Side-chain changes in a minibinder against a Knr4/Smi1-like domain-containing protein

The target was a Knr4/Smi1-like domain-containing protein from an unclassified Flavobacterium.

Target sequence: MINDLKNLMSSLDDEFGGDIGFIKPCNDNLVDEAEKQLDCKLPTVFKQFYQEESNGLRIDNKVIYSIYDEKQKKTFSENLQRANDPKTSYWFKFKPEIFNDYLVIGSDGEICFAIYKHRELDNPTIYICENPNAKKDVILEKLDFGLVDLIKVMVDNAFN

Starting binder sequence: GSQRVLLDVVTDDGSEYKFFLRLAASATDEEVEAYAADFAARRFARNGKRVESRRVTLIRKRN

Structure prediction before any mutation:
Amino acid sequence: MINDLKNLMSSLDDEFGGDIGFIKPCNDNLVDEAEKQLDCKLPTVFKQFYQEESNGLRIDNKVIYSIYDEKQKKTFSENLQRANDPKTSYWFKFKPEIFNDYLVIGSDGEICFAIYKHRELDNPTIYICENPNAKKDVILEKLDFGLVDLIKVMVDNAFN
Amino acid sequence: GSQRVLLDVVTDDGSEYKFFLRLAASATDEEVEAYAADFAARRFARNGKRVESRRVTLIRKRN
């Protein structure tokens, strides 16, 4: 799992380097500050992604949110902290209580991707929500994969 | 309505690929399978690769 992330990201750099805008990884303090702001521990695979591979990722209309970094202008408008603060988030406008249980980690336009907050997992399963701003019956569907596979889908839909 | 599926493909060189696909909610399982087979065959023929196996998993269906 963790080795799978490193292998995938290295392969992407080798094949698509200039076409994928990798963002400078976070230092440890930045991840720790994000966890405090979110009141949420990030799973191991997400910390590895942010600290060792890239501070977020955008391919076509899909994004894995960056952690806010005042030194990186790319993180100012789209970042994990804004996406999960009910005051600033585009998501769950009519059901902000969903943020109590789920952390939104990315988007595909009007669709969001999230993880469940209340488990200490190394590689949590990704949830997809196709109707995040519905007034009722907001539904998060559990995918059968985690972050590494989500990045793979992002790449394969765009480039393969 | 629509349905969203995950398509997993393995090509004859052992490479693995994952795609989100979207089809009409009215598409039958047989129609979904046929669409996925055609999508994969067309996608990889351009690169001289042959599909070795594939699997379709339903993610969500909205009527």

Every structure and outcome described here came from a model's prediction of the interface, not from laboratory measurement.

Trial 1. Computed against the starting design, which served as the first reference, Glu16Asp/Phe19Leu was negative for binding. On the binder's second strand, Asp16 kept the backbone hydrogen bond to target Lys152, while Leu19 still met target Asp156 and Asn157 but no longer reached Asn160. Losing the ring's reach was a plausible cause, although the two changes were not separated.

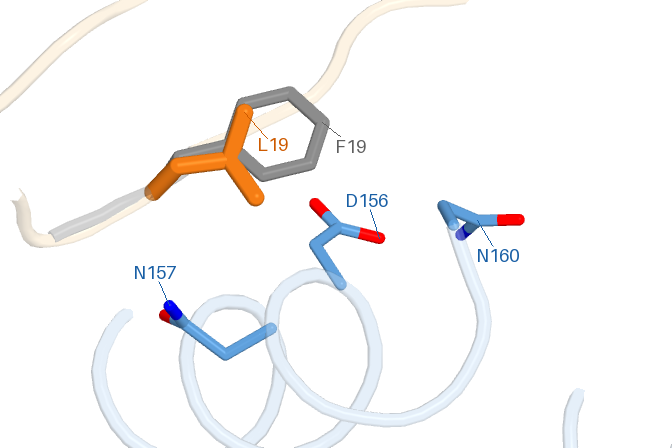
Phe19Leu beside target Asp156, Asn157 and Asn160, with the old side chain gray, the new one orange and target residues blue. Throughout, dashed lines are the polar contacts of just the one model drawn; a bond that most other predictions lack is treated as absent in the text.

Trial 2. In a word, the prediction for Arg43Leu was worse. From the binder's helix, Arg43 had hydrogen-bonded to the backbone of target Asp156, Asn157 and Asn160. Leucine, whose side chain cannot donate such bonds, merely rested against Asn160. New salt bridges from binder Arg4 and Arg22 to target Glu110 apparently did not compensate.

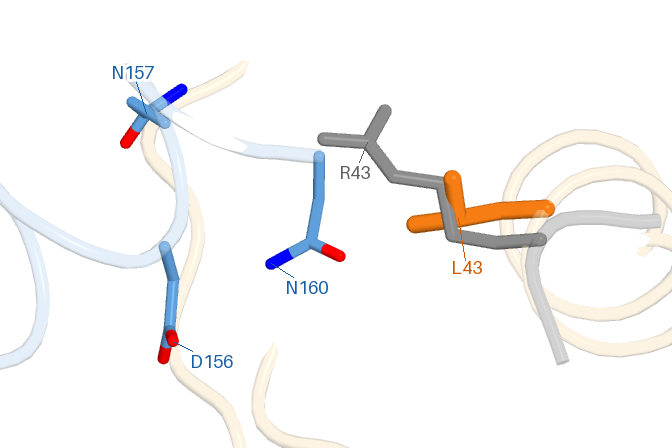
Arg43Leu with target Asp156, Asn157 and Asn160.

Trial 3. For the Arg4Leu variant, predicted affinity improved, and it became the reference. On the binder's first strand, leucine kept the packing against target Glu130 but gave up arginine's salt bridge to it. That charge pair was evidently dispensable, though the contacts did not explain the gain.

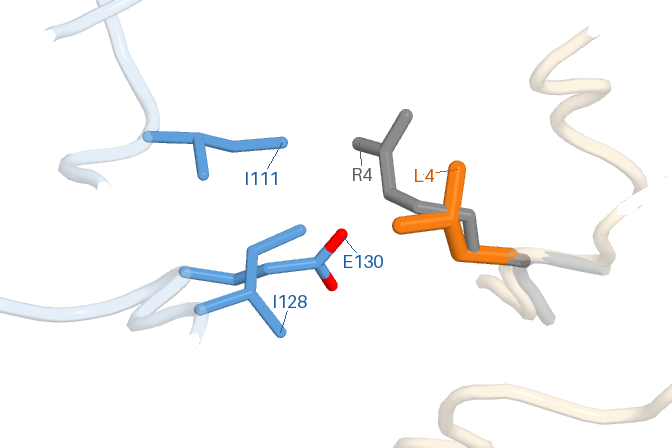
Arg4Leu with target Ile111, Ile128 and Glu130.

Trial 4. Tyr17Ile made predicted binding much weaker. Tyr17, on the binder's second strand, had lain against target Asp156 and Asn160, whereas the variant could not be placed reliably on the target. A shorter, branched side chain may have been a poor substitute for the broad, flat ring.

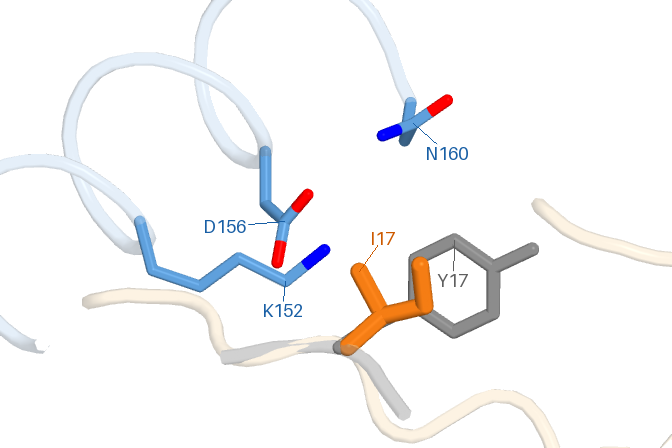
Tyr17Ile laid onto the reference pose, with target Lys152, Asp156 and Asn160.

Trial 5. In essence, Lys18His/Ile59Leu pushed modelled binding sharply downward. Binder Lys18 had contacted target Asp149, Lys152 and Val153 and made a backbone hydrogen bond to Asp156, while Ile59, on the binder's third strand, had touched target Leu143. The variant yielded no trustworthy arrangement, and neither change could be blamed alone.

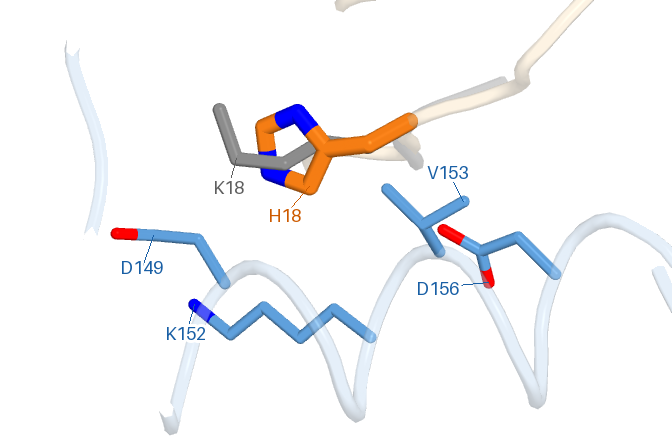
Lys18His with target Asp149, Lys152, Val153 and Asp156.

Trial 6. The predicted effect of Tyr17Phe/Lys18Leu on binding was negative. Both second-strand positions kept their partners, and binder Ile59 even gained target Ile128, so the contacts left the decline unexplained. The tyrosine hydroxyl or the lysine charge may have mattered beside the acidic target residues Asp149 and Asp156.

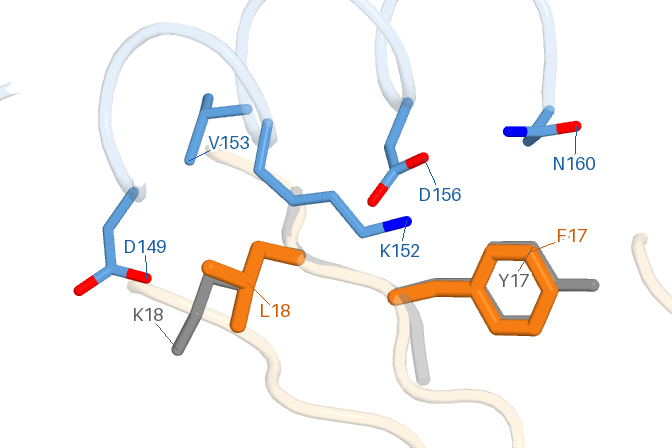
Tyr17Phe/Lys18Leu with target Asp149, Lys152, Val153, Asp156 and Asn160.

Trial 7. Computed against the reference, Leu4Lys/Arg43Trp was strongly negative for binding. Binder Leu4 had touched target Glu130, and binder Arg43 had lain against target Asn160 and bonded to its backbone. No dependable complex emerged for the variant. Because position 4 had accommodated a positive residue at the start, the bulky tryptophan was the likelier cause, though it was not isolated.

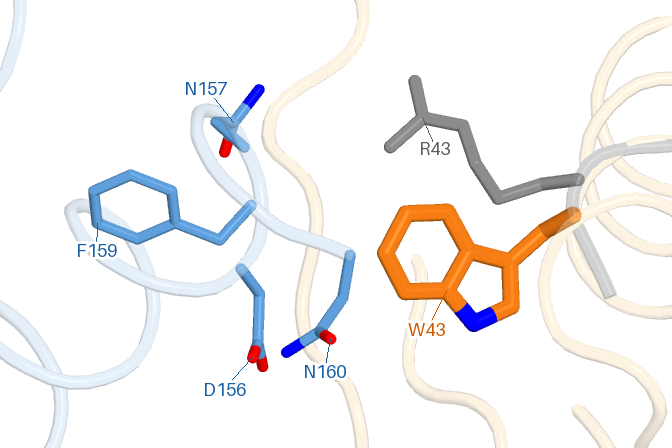
Arg43Trp laid onto the reference pose, with target Asp156, Asn157, Phe159 and Asn160.

Trial 8. Summed up in a word, the prediction for Phe44Met/Asn47Gln was better, and both changes were carried forward. Neither position on the binder's helix had contacted the target consistently. Met44 now grazed target Asn160, and Gln47 brushed target Phe159 and Asn160. Elsewhere, binder Arg60 gained packing against target Ile139 and a salt bridge to Glu141. The flexible replacements may have let the binder settle more closely, but the credit belonged to the pair.

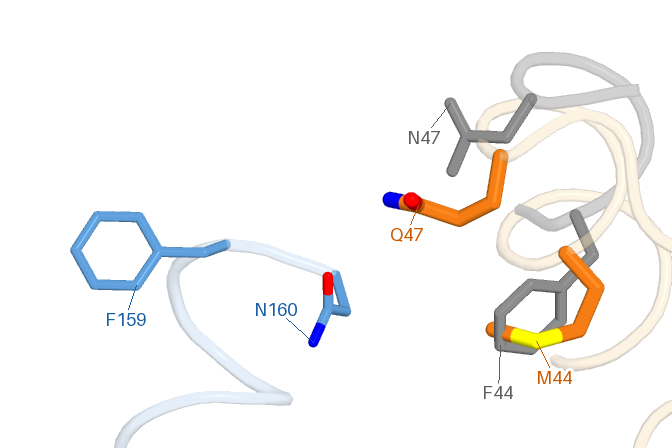
Phe44Met/Asn47Gln with target Phe159 and Asn160.

Trial 9. For the Lys18Asn variant, predicted affinity declined. The backbone hydrogen bond to target Asp156 survived, but packing against target Asp149, Lys152 and Val153 disappeared, and binder Arg62 lost touch with target Asn131. Asparagine was probably too short to lie along the target helix as lysine had.

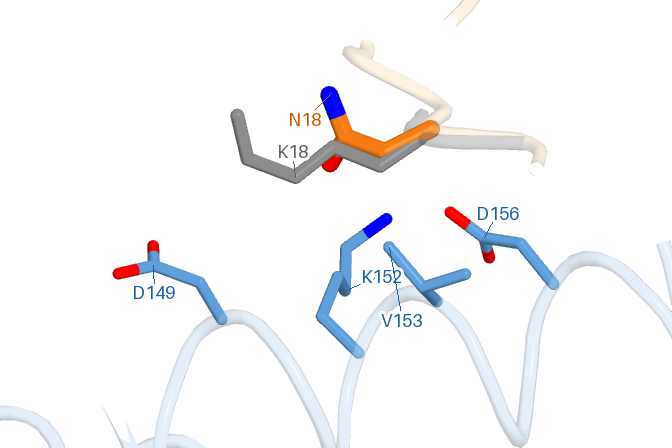
Lys18Asn with target Asp149, Lys152, Val153 and Asp156.

Trial 10. Phe19Asn made modelled binding far weaker. The binder's ring had covered target Asp156, Asn157 and Asn160, and without it the binding mode became uncertain. Although these partners were all polar, a small amide apparently could not replace an aromatic surface.

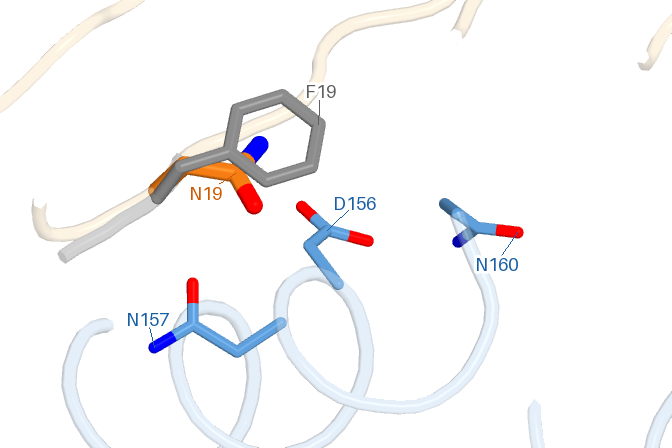
Phe19Asn with target Asp156, Asn157 and Asn160.

Trial 11. Leu6Gln moved predicted binding essentially nowhere, so the reference kept leucine. On the binder's first strand, glutamine preserved the contact with target Phe145 and added a hydrogen bond to Asp144. Meanwhile, binder Lys18 exchanged target Lys152 for Phe145, and binder Arg60 lost its contact with target Ile139 and its salt bridge to Glu141. Gains and losses may have cancelled.

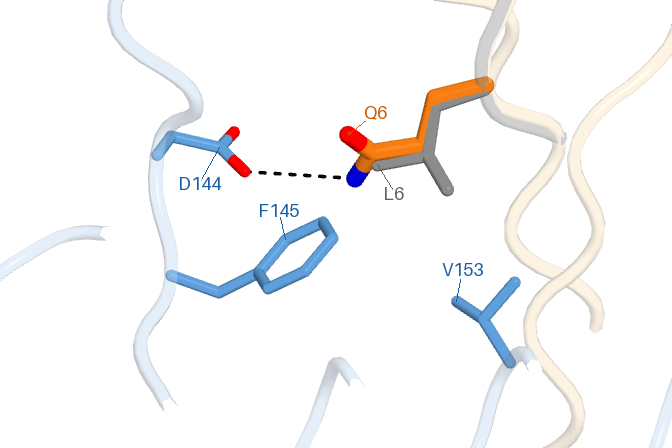
Leu6Gln with target Asp144, Phe145 and Val153.

Trial 12. The computed effect of Phe20Tyr on binding was negative. Phe20, on the binder's second strand, had occupied a hydrophobic patch formed by target Phe113, Phe145 and Val153. Tyrosine kept the backbone bond to target Asn157 and added a hydrogen bond to Asp108, but lost Phe145, while several contacts shifted elsewhere. Accommodating the hydroxyl may have drawn the ring out of its best nonpolar fit.

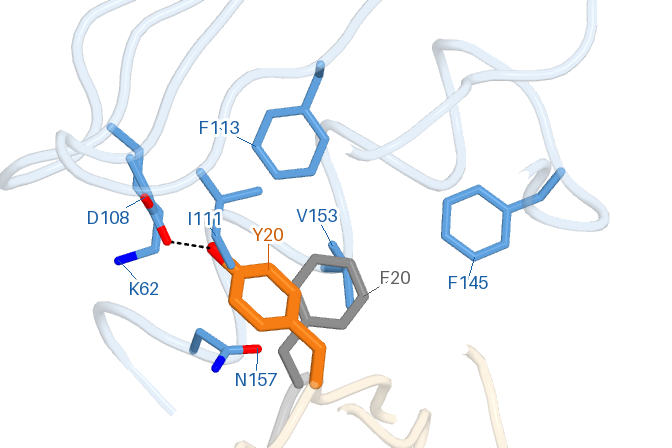
Phe20Tyr with target Asp108, Phe113, Phe145, Val153 and Asn157.

Trial 13. Computed against the reference, Gln47Tyr was negative for binding. Where glutamine had made only glancing contact, tyrosine bonded to the backbone of target Phe159 and pressed against Asn160. However, binder Arg43 lost its bonds to the backbone of target Asp156 and Asn157, and binder Arg60 its salt bridge to target Glu141. The ring may have disturbed Arg43, one helical turn away.

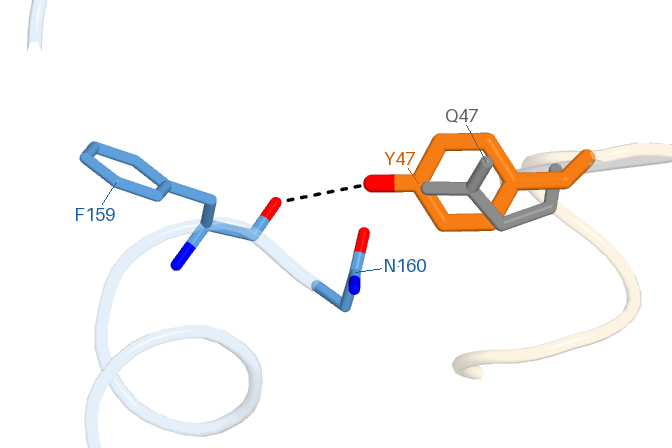
Gln47Tyr with target Phe159 and Asn160.

Trial 14. Put briefly, the prediction for Arg43Glu was far worse. Glutamate touched target Asn160 but made none of arginine's bonds to the target backbone, and binder Phe19 and Arg60 also lost contacts. Like leucine, it lacked a side-chain donor, and its charge was probably also repelled by target Asp156 and the carbonyl oxygens at the end of that helix.

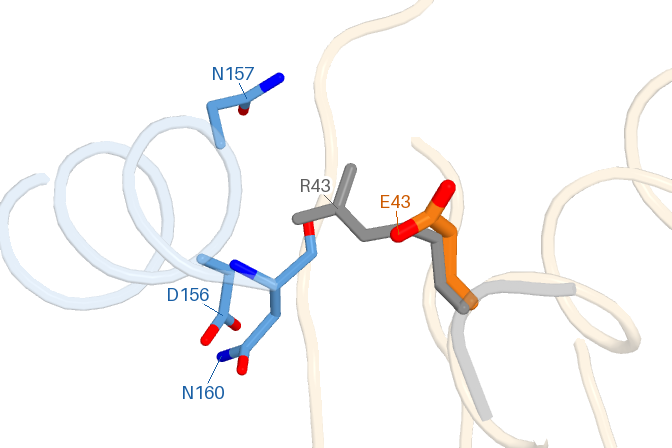
Arg43Glu with target Asp156, Asn157 and Asn160.

Trial 15. For the Arg60Lys variant, predicted affinity held roughly steady, and the reference was unchanged. On the binder's third strand, lysine still met target Glu130 and Glu141 and kept the salt bridge to Glu141, but lost the Glu130 bridge and the Ile139 contact. Either positive side chain seemed adequate for this acidic patch.

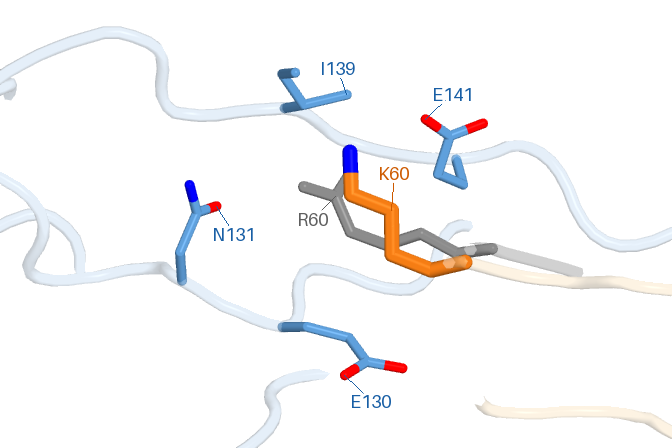
Arg60Lys with target Glu130, Asn131, Ile139 and Glu141.

Trial 16. Phe19Thr made predicted binding much weaker. With the ring that had rested on target Asp156, Asn157 and Asn160 removed, the model found no convincing placement. Threonine generally suits strands, so lost contact surface seemed a likelier cause than backbone preference.

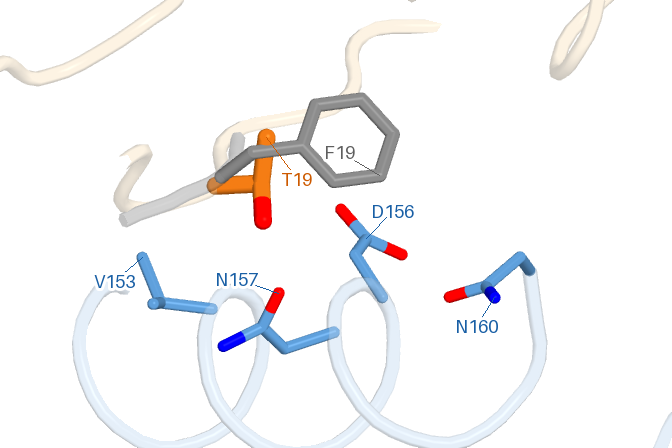
Phe19Thr with target Val153, Asp156, Asn157 and Asn160.

Trial 17. In essence, Lys18Glu drove computed binding steeply downward. Lysine had stretched across target Asp149, Lys152 and Val153, whereas the variant had no reliable position from which to read contacts. Placing a negative charge near target Asp149 and Asp156 probably caused repulsion, which would explain a larger penalty than that of neutral asparagine.

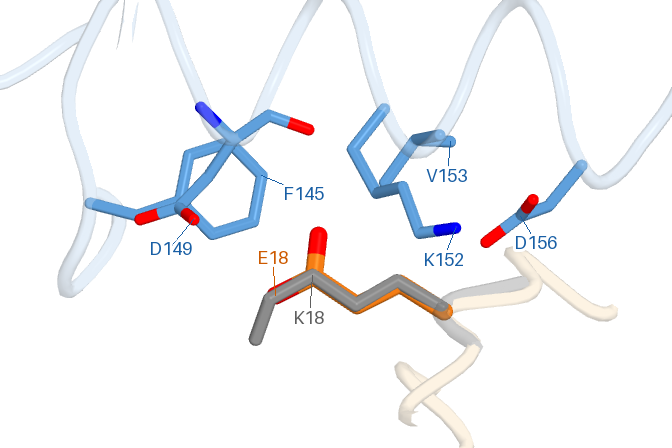
Lys18Glu laid onto the reference pose, with target Phe145, Asp149, Lys152, Val153 and Asp156.

Trial 18. The predicted effect of Phe19Tyr on binding was positive, and the change was kept. The ring still covered target Asp156, Asn157 and Asn160, and gained a hydrogen bond to the Asn160 backbone, presumably through its hydroxyl. Binder Gln47 also bonded to that residue's backbone, while binder Arg43 released it. The benefit probably came from adding a polar contact without sacrificing aromatic packing.

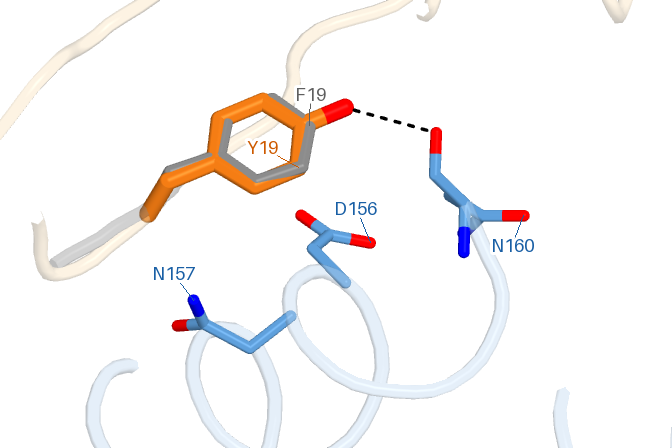
Phe19Tyr with target Asp156, Asn157 and Asn160.

The best design overall carried Arg4Leu/Phe19Tyr/Phe44Met/Asn47Gln. It was predicted to bind far better than the starting design, with a confidently modelled interface.

Final binder sequence: GSQLVLLDVVTDDGSEYKYFLRLAASATDEEVEAYAADFAARRMARQGKRVESRRVTLIRKRN

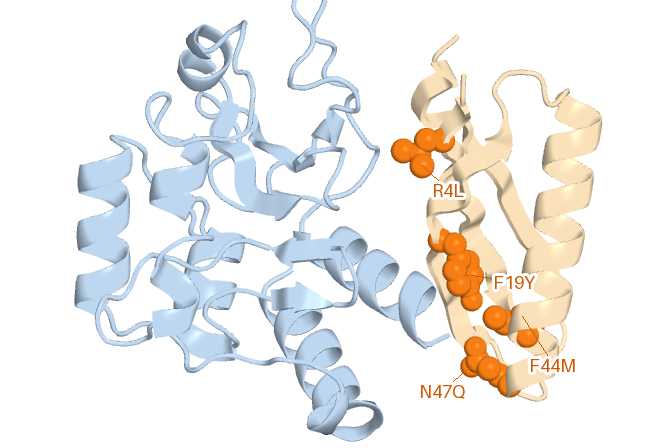
The final complex, with the target pale blue, the binder pale orange and side chains differing from the start as orange spheres.

Taken together, the predictions favored a binder whose second strand lay along target residues Asp149 to Asn160. That strand did best with tyrosine at 17, a long, positive lysine at 18, an aromatic ring at 19, preferably tyrosine, and phenylalanine at 20 for the hydrophobic patch. On the binder's helix, they favored Arg43 as a donor to the target backbone, together with the Met44/Gln47 pair. Binder position 4 preferred leucine to arginine, while position 6 accepted leucine or glutamine and position 60 arginine or lysine. They disfavored negative charge at binder positions 18 and 43, non-aromatic replacements at 17 and 19, and tyrosine at 20 or 47, where a new hydrogen bond came at the expense of existing contacts.